Biochemist: An arginine on a helix of this archaeal DUF424 family protein sits beside an aspartate in our nanobody's CDR3. Here are the sequences, numbered sequentially rather than by an antibody scheme.

Target: MSKQKEMYIKEHNLDSGLMVAVCDTELVGKCFVDGELKLEITEGFYKGEEVTEREVIASLKLATIANLVGKRAIKCAVDNNFIADANVIFVDGVPHAQMVKF

Starting nanobody: QVQLQESGGGLVQAGGSLRLSCKASGISISSYSMTWYRQAPGKERELVALIFTSGSTQTVDSVKGRFTISRDNVQNTVYLEMNNLKPEDTAVYYCNADSDDTPEEYWGQGTQVTVSS

A model of the two together, with the target as the first chain:
């Protein structure tokens, strides 16, 4: 049994393949601004399945593209080699990255 | 004792269909994310389909629209419906159950699917 579902994952089917949007649950509905950078965590894009870390890892193995926001989502992806730490950007202290497979 | 037993594999001509089953004992599959993997000769094992505990599913792009994962919690069984099979789908198919309560995960012994042209 999953002990804690701390992230959302939402499937987006693109012409190029499966894209998943992953964010920490508490970030949904918030907007972060840092100079000209704006990061808006809309329900329509991010709020999908409530998931555990292991479920995120499985989904990232299936996905062609991932859009990741938040400390837990980014740590999960970096620790499992889906994204490089150097590719993470911060908007008002909130980490964000995109994974693309070929 | 936890066991996952795959069945339903076999030899089929290209364009054909098969339904794989994964019967579980010793666990209730309703508490697990269930996956199907496959391994073709000389290749690494690859994830093919995932069903979340909620019932939502995802599939790898190469089988999208052709393969459907489903579950029956009453029968404690996970299915993979495979349609429009192609020779490149030839592999041993494995069922997997994973729980984040412990590092333990469970695998079946596999069922061979062979698709001839």
């Amino acid at each position: 049994m999953s002990k804690q579902k701390e992230m959302y994952i939402k499937e987006h089917n693109l012409d190029s393949g499966l894209m998943v949007a992953v964010c920490d649950t508490e970030l949904v509905g918030k907007c972060f601004v840092d100079g000209e950078l704006k990061l808006e965590i809309t329900e329509g894009f991010y709020k999908g399945e409530e998931v555990t870390e292991r479920e995120v890892i499985a989904s990232l193995k299936l996905a062609t593209i991932a859009n990741l926001v938040g400390k837990r989502a980014i740590k999960c992806a970096v620790d499992n080699n889906f994204i490089a730490d150097a590719n993470v950007i911060f908007v008002d202290g909130v980490p964000h990255a995109q994974m693309v497979k070929f | 004792q936890v066991q996952l037993q795959e069945s339903g594999g076999g030899l089929v001509q290209a364009g054909g269909s098969l339904r794989l089953s994964c019967k579980a004992s010793g666990i209730s599959i309703s508490s697990y994310s269930m996956t199907w993997y496959r391994q073709a000769p000389g290749k690494e094992r690859e994830l093919v389909a995932l069903i979340f505990t909620s019932g939502s599913t995802q599939t790898v792009d190469s089988v999208k629209g052709r393969f459907t994962i489903s579950r029956d919690n009453v029968q404690n069984t996970v299915y993979l419906e495979m349609n429009n099979l192609k020779p490149e789908d030839t592999a041993v198919y494995y069922c997997n159950a994973d729980s984040d309560d412990t590092p333990e995960e469970y695998w079946g012994q596999g069922t061979q699917v062979t698709v001839s042209s």

Structural biologist: That is target R54, which forms a salt bridge with binder D98. The binder's CDR2 lies against target strand residues E49 and V51, while binder L47 and L50 meet target A58 and L62 on the helix. Every structure and outcome here comes from prediction, with no experiment behind it.

Biochemist: What does D100E do in the binder's CDR3?

Structural biologist: Predicted affinity is essentially unchanged. The aspartate rests against target T52 and R54, whereas the longer glutamate brings its charge near target E55. That looks unfavorable but carries no clear cost, and we keep the starting design.

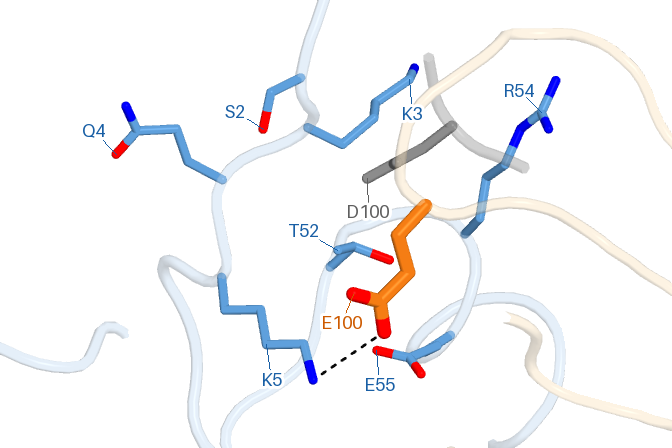
D100E near target T52, R54 and E55, with the old side chain gray, the new one orange and target residues blue. The close-ups each come from a single predicted structure, whose polar contacts are dashed; the text follows the consensus of the predictions, so the two can differ.

Biochemist: And D100S together with D101T?

Structural biologist: That mutant is a better predicted binder and becomes the working design. The contacts don't explain why. The aspartates lay against target T52, R54 and M1, while their replacements only graze the region around target K3. Binder T53 also loses its hydrogen bond to target K5, and binder L50 its contact with target A58. Shedding negative charge may help, but neither swap is tested alone.

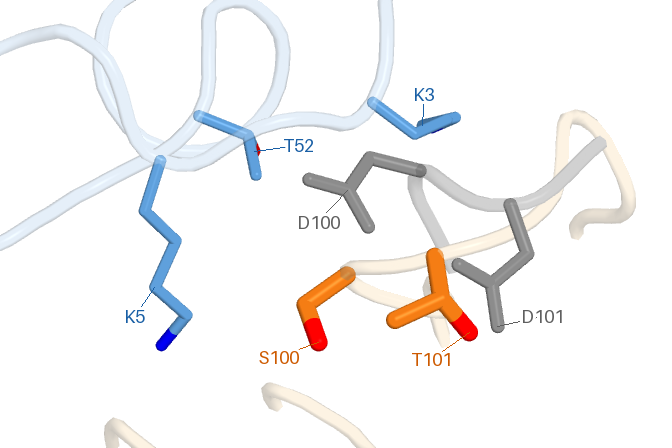
D100S and D101T near target K3, K5 and T52, with the old binder laid onto the new pose.

Biochemist: What about T102I, next along the loop?

Structural biologist: It is expected to reduce affinity, so the threonine stays. T102 makes a backbone hydrogen bond to target K3; isoleucine loses it and just brushes target R54. A larger, nonpolar side chain may shift the loop in these charged surroundings.

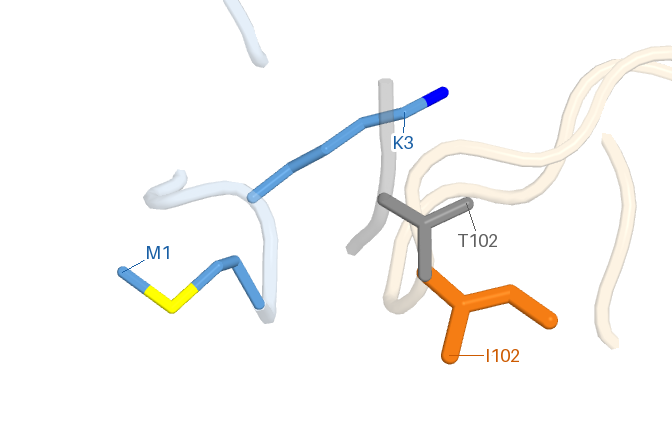
T102I with target M1 and K3.

Biochemist: How does P103D fare?

Structural biologist: It comes out ahead in the prediction and is carried forward. Proline hardly reaches target K3 and R54, but D103 hydrogen-bonds to R54 through its backbone, and binder T101 gains a backbone-to-backbone bond with K3. Removing the proline ring plausibly lets the loop settle, and an acid suits these basic neighbors.

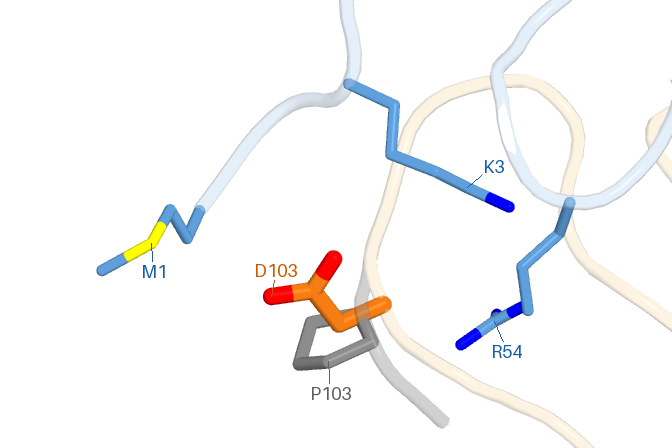
P103D with target M1, K3 and R54.

Biochemist: Over in CDR2, what happens with S56R?

Structural biologist: The swap is expected to enhance affinity, and it joins the working design. Serine hydrogen-bonds to target E49. Arginine gives up that bond but lies along target G48 and E49 and reaches a salt bridge with target E11. That pairing apparently outweighs the nearby positive charge of target K10.

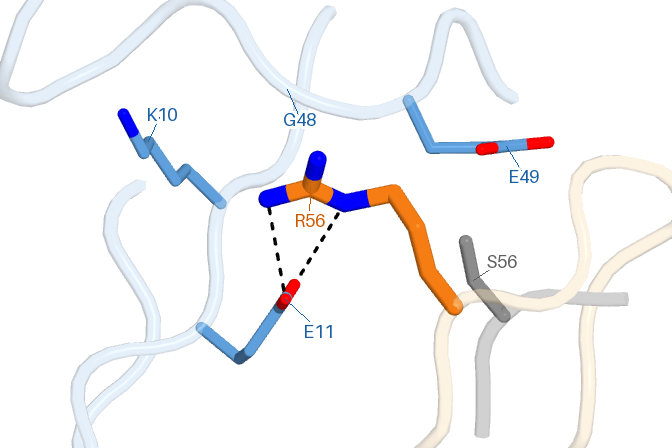
S56R with target K10, E11, G48 and E49.

Biochemist: Suppose we combine Q58V, D98E, T101L and T102E.

Structural biologist: That is a far poorer predicted binder, and we keep none of it. The original residues supply a hydrogen bond from Q58 to target S59, salt bridges from D98 to target K3 and R54, and backbone bonds from T101 and T102 to target K3. The mutant cannot be placed reliably on the target, so I can't describe new contacts or blame any single swap.

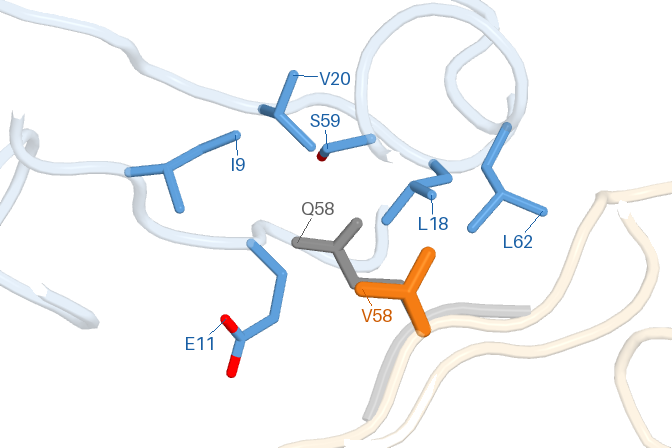
Q58V near target E11, L18, V20, S59 and L62, with the mutant laid onto the earlier design's pose.

Biochemist: What of E105Q, toward the end of CDR3?

Structural biologist: It comes out ahead in the prediction, so the working design takes Q105. The charge is gone, but both residues merely skim target R54, and the contacts offer no explanation.

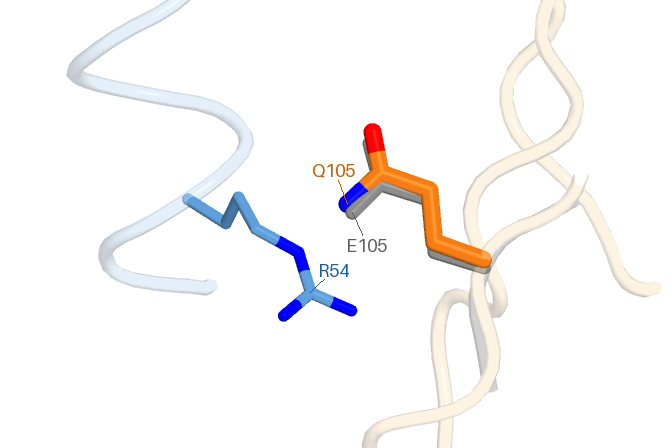
E105Q beside target R54.

Biochemist: And R56H paired with T59I in CDR2?

Structural biologist: The pair is expected to reduce affinity and is set aside. Histidine, shorter and mostly uncharged, loses the salt bridge to target E11 and scarcely meets target E49. Binder position 59 stays at the fringe of target L18 and L62 either way. Elsewhere, binder V60 gains contact with target L62, and binder K64 trades a hydrogen bond to target L14's backbone for one to N13. I suspect the lost salt bridge, though the swaps aren't separated.

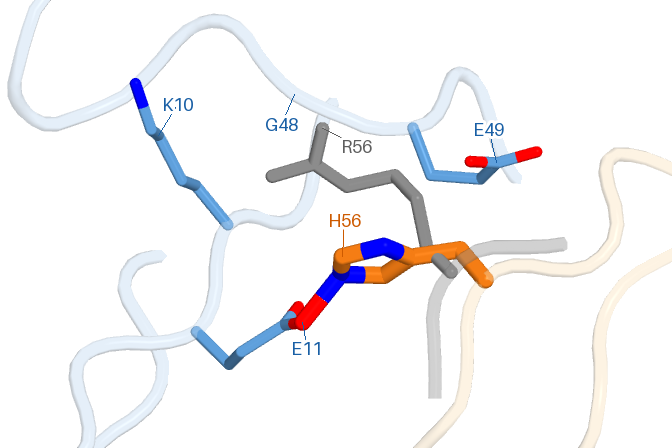
R56H with target K10, E11, G48 and E49.

Biochemist: How about S28D, Y32F, Q58L and S100T together?

Structural biologist: This mutant is a better predicted binder, and all four swaps enter the working design. CDR1 positions 28 and 32 make no consistent contact before or after. Q58 touches target L18 and hydrogen-bonds to target S59; leucine gives up the bond but nestles among target E11, L18, V20, S59 and L62, a largely nonpolar patch. T100 leans on target K5, which serine only grazed.

Binder E104 also gains a backbone bond to target R54, while binder T102 loses its bond to target K3 and binder L50 loosens from target L62. Burying the leucine is an appealing explanation, but it isn't tested alone.

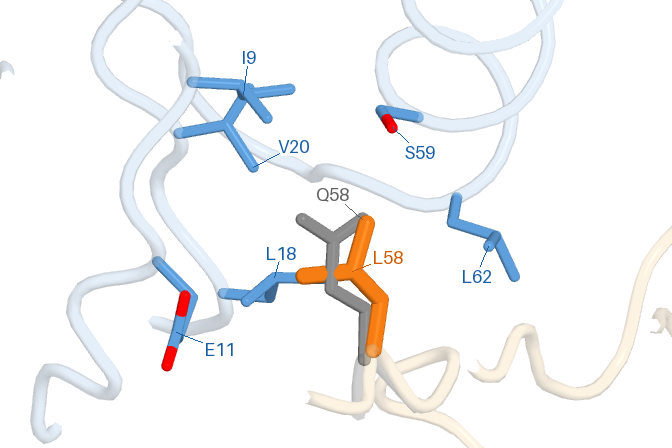
Q58L among target I9, E11, L18, V20, S59 and L62.

Biochemist: What if Q105E restores the glutamate?

Structural biologist: The prediction is about level, and Q105 stays. Either residue has only glancing contact with target R54. The earlier advantage of glutamine doesn't reappear in this background, so I would draw no rule about charge here.

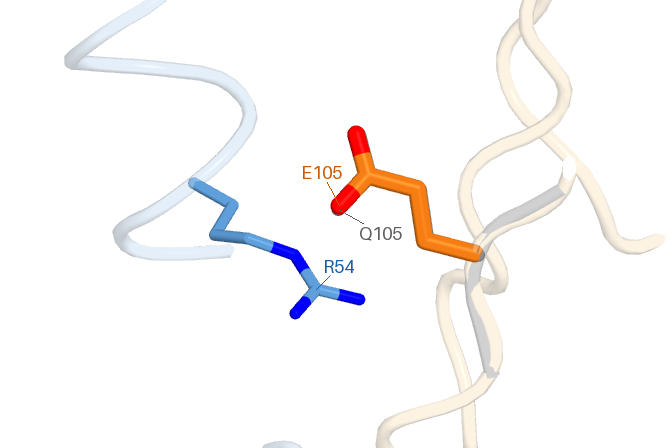
Q105E beside target R54.

Biochemist: And going back to serine with T100S?

Structural biologist: Expected affinity hardly moves, so we retain T100. Serine loosens the contact with target K5, while binder L50 regains target L62 and binder T102 recovers its bond to target K3. This suggests the four-swap gain owes little to S100T.

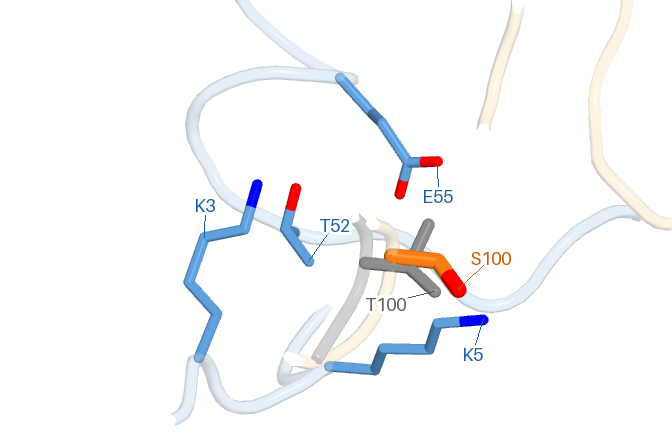
T100S with target K3, K5, T52 and E55.

Biochemist: Does T100V behave differently?

Structural biologist: It is a comparable predicted binder and isn't adopted. Valine has much the same shape as threonine and rests against target K5 too, so the hydroxyl seems dispensable.

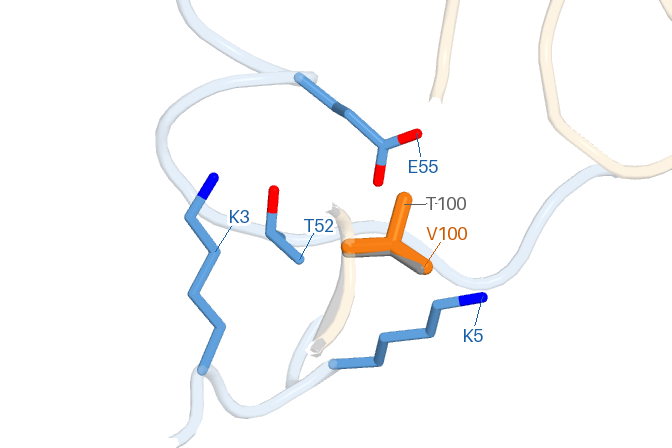
T100V with target K3, K5, T52 and E55.

Biochemist: What does an aromatic ring do, with Q105Y?

Structural biologist: It comes out even in the prediction, leaving Q105 in place. Tyrosine lies against target R54, which glutamine only skims. Aromatic rings often pair well with arginine, but this added contact brings no evident benefit.

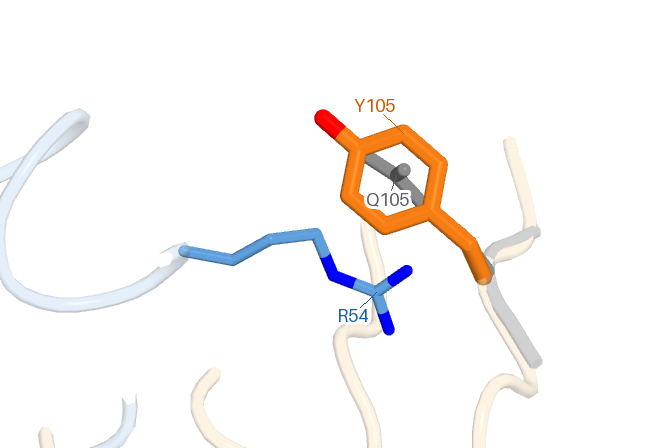
Q105Y beside target R54.

Biochemist: And a positive charge through T101R?

Structural biologist: No real shift in affinity is expected, and the threonine remains. T101 now sits loosely by target M1, S2 and K3, whereas arginine makes a backbone-to-backbone bond with K3. That bond needs no particular side chain, which may explain the tolerance.

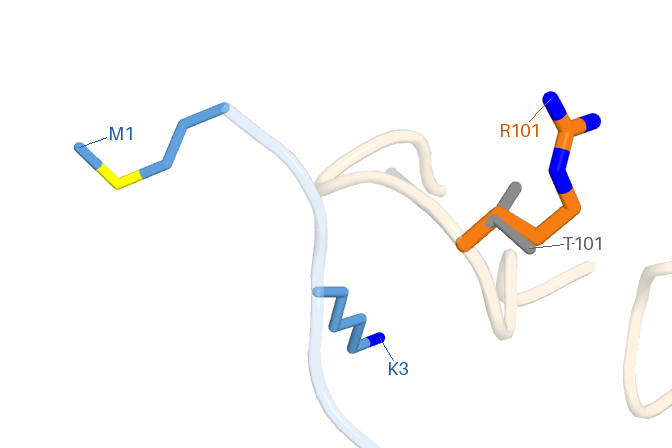
T101R with target M1 and K3.

Biochemist: Back in CDR2, what about T59V?

Structural biologist: The prediction is a tie, so the working design is unchanged. Both residues are at the edge of target L18, with little to gain from a nonpolar surface. A salt bridge appears between binder D103 and target R54, without any clear payoff.

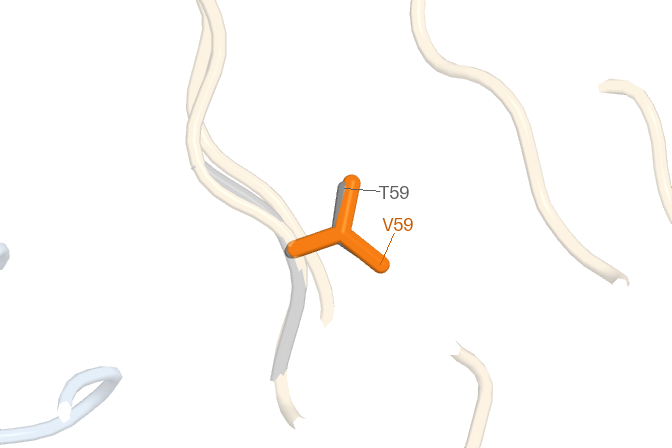
T59V, with no target residue close enough to be drawn.

Biochemist: How does T102S compare?

Structural biologist: It is an equivalent predicted binder, and we stay with T102. Threonine here only brushes target K3 and R54, while serine restores the backbone bond to K3. Small polar residues seem interchangeable at this position, unlike the isoleucine tried earlier.

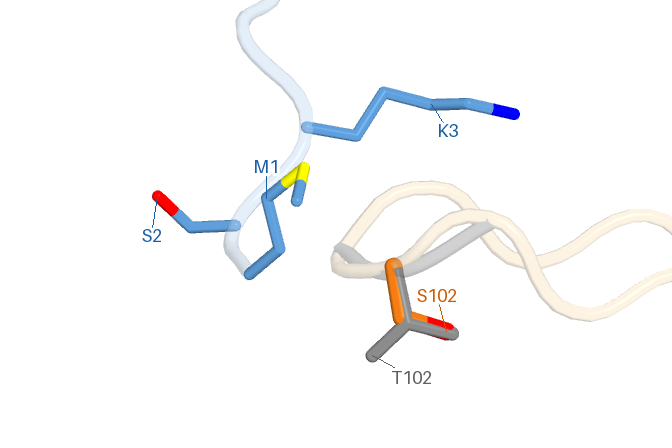
T102S with target M1, S2 and K3.

Biochemist: And L50S, at the start of CDR2?

Structural biologist: It falls far behind in the prediction, so the leucine stays. L50 has only light contact with target A58 and L62, yet with serine no dependable binding arrangement is predicted. Those contacts don't explain so large a loss. The leucine may support neighboring binder side chains or shield the helix face from water.

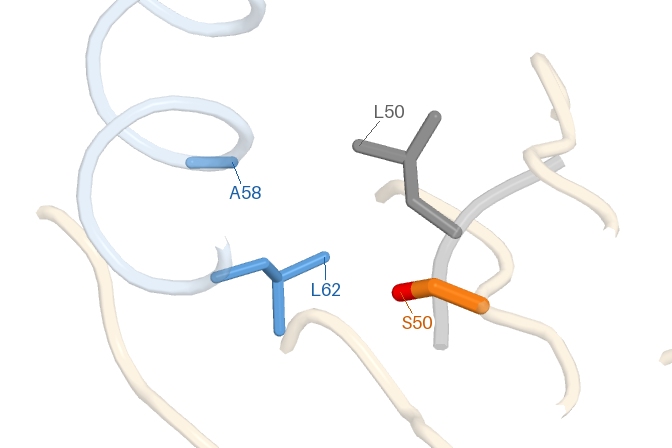
L50S with target A58 and L62.

Biochemist: Which design is best overall?

Structural biologist: The working design, carrying S28D, Y32F, S56R, Q58L, D100T, D101T, P103D and E105Q. It is a far better predicted binder than the start, and its interface is modelled with confidence.

Final nanobody: QVQLQESGGGLVQAGGSLRLSCKASGIDISSFSMTWYRQAPGKERELVALIFTSGRTLTVDSVKGRFTISRDNVQNTVYLEMNNLKPEDTAVYYCNADSTTTDEQYWGQGTQVTVSS

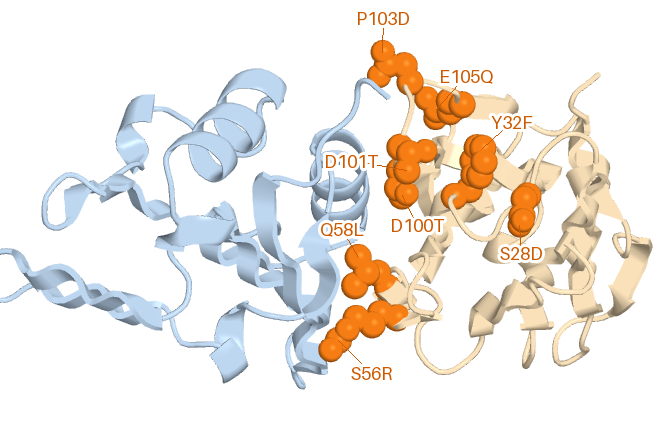
The whole final complex, with the target pale blue, the binder pale orange and side chains that differ from the start as orange spheres.

Biochemist: So what does this target want from a binder?

Structural biologist: The predictions favor a nonpolar center with polar partners around it. Binder L47 covers target A58, K61 and L62, binder F52 lies over target I9 and V51, and binder L58 fills the patch by target L18 and V20, with binder L50 apparently supporting the arrangement. Around them, they favor a long, positive side chain at binder position 56 for target E11, and retain binder D98 against target K3 and R54. Binder S33, S54 and D61 hydrogen-bond to target E55, E49 and T64 respectively, although those positions, like 47 and 52, are never varied.

The rest of CDR3 works largely through its backbone, with aspartate preferred to proline at 103 and some latitude at 100, 101 and 105. The predictions argue against shrinking L50 to serine, putting isoleucine at 102, or making either the R56H and T59I pair or the combination of Q58V, D98E, T101L and T102E.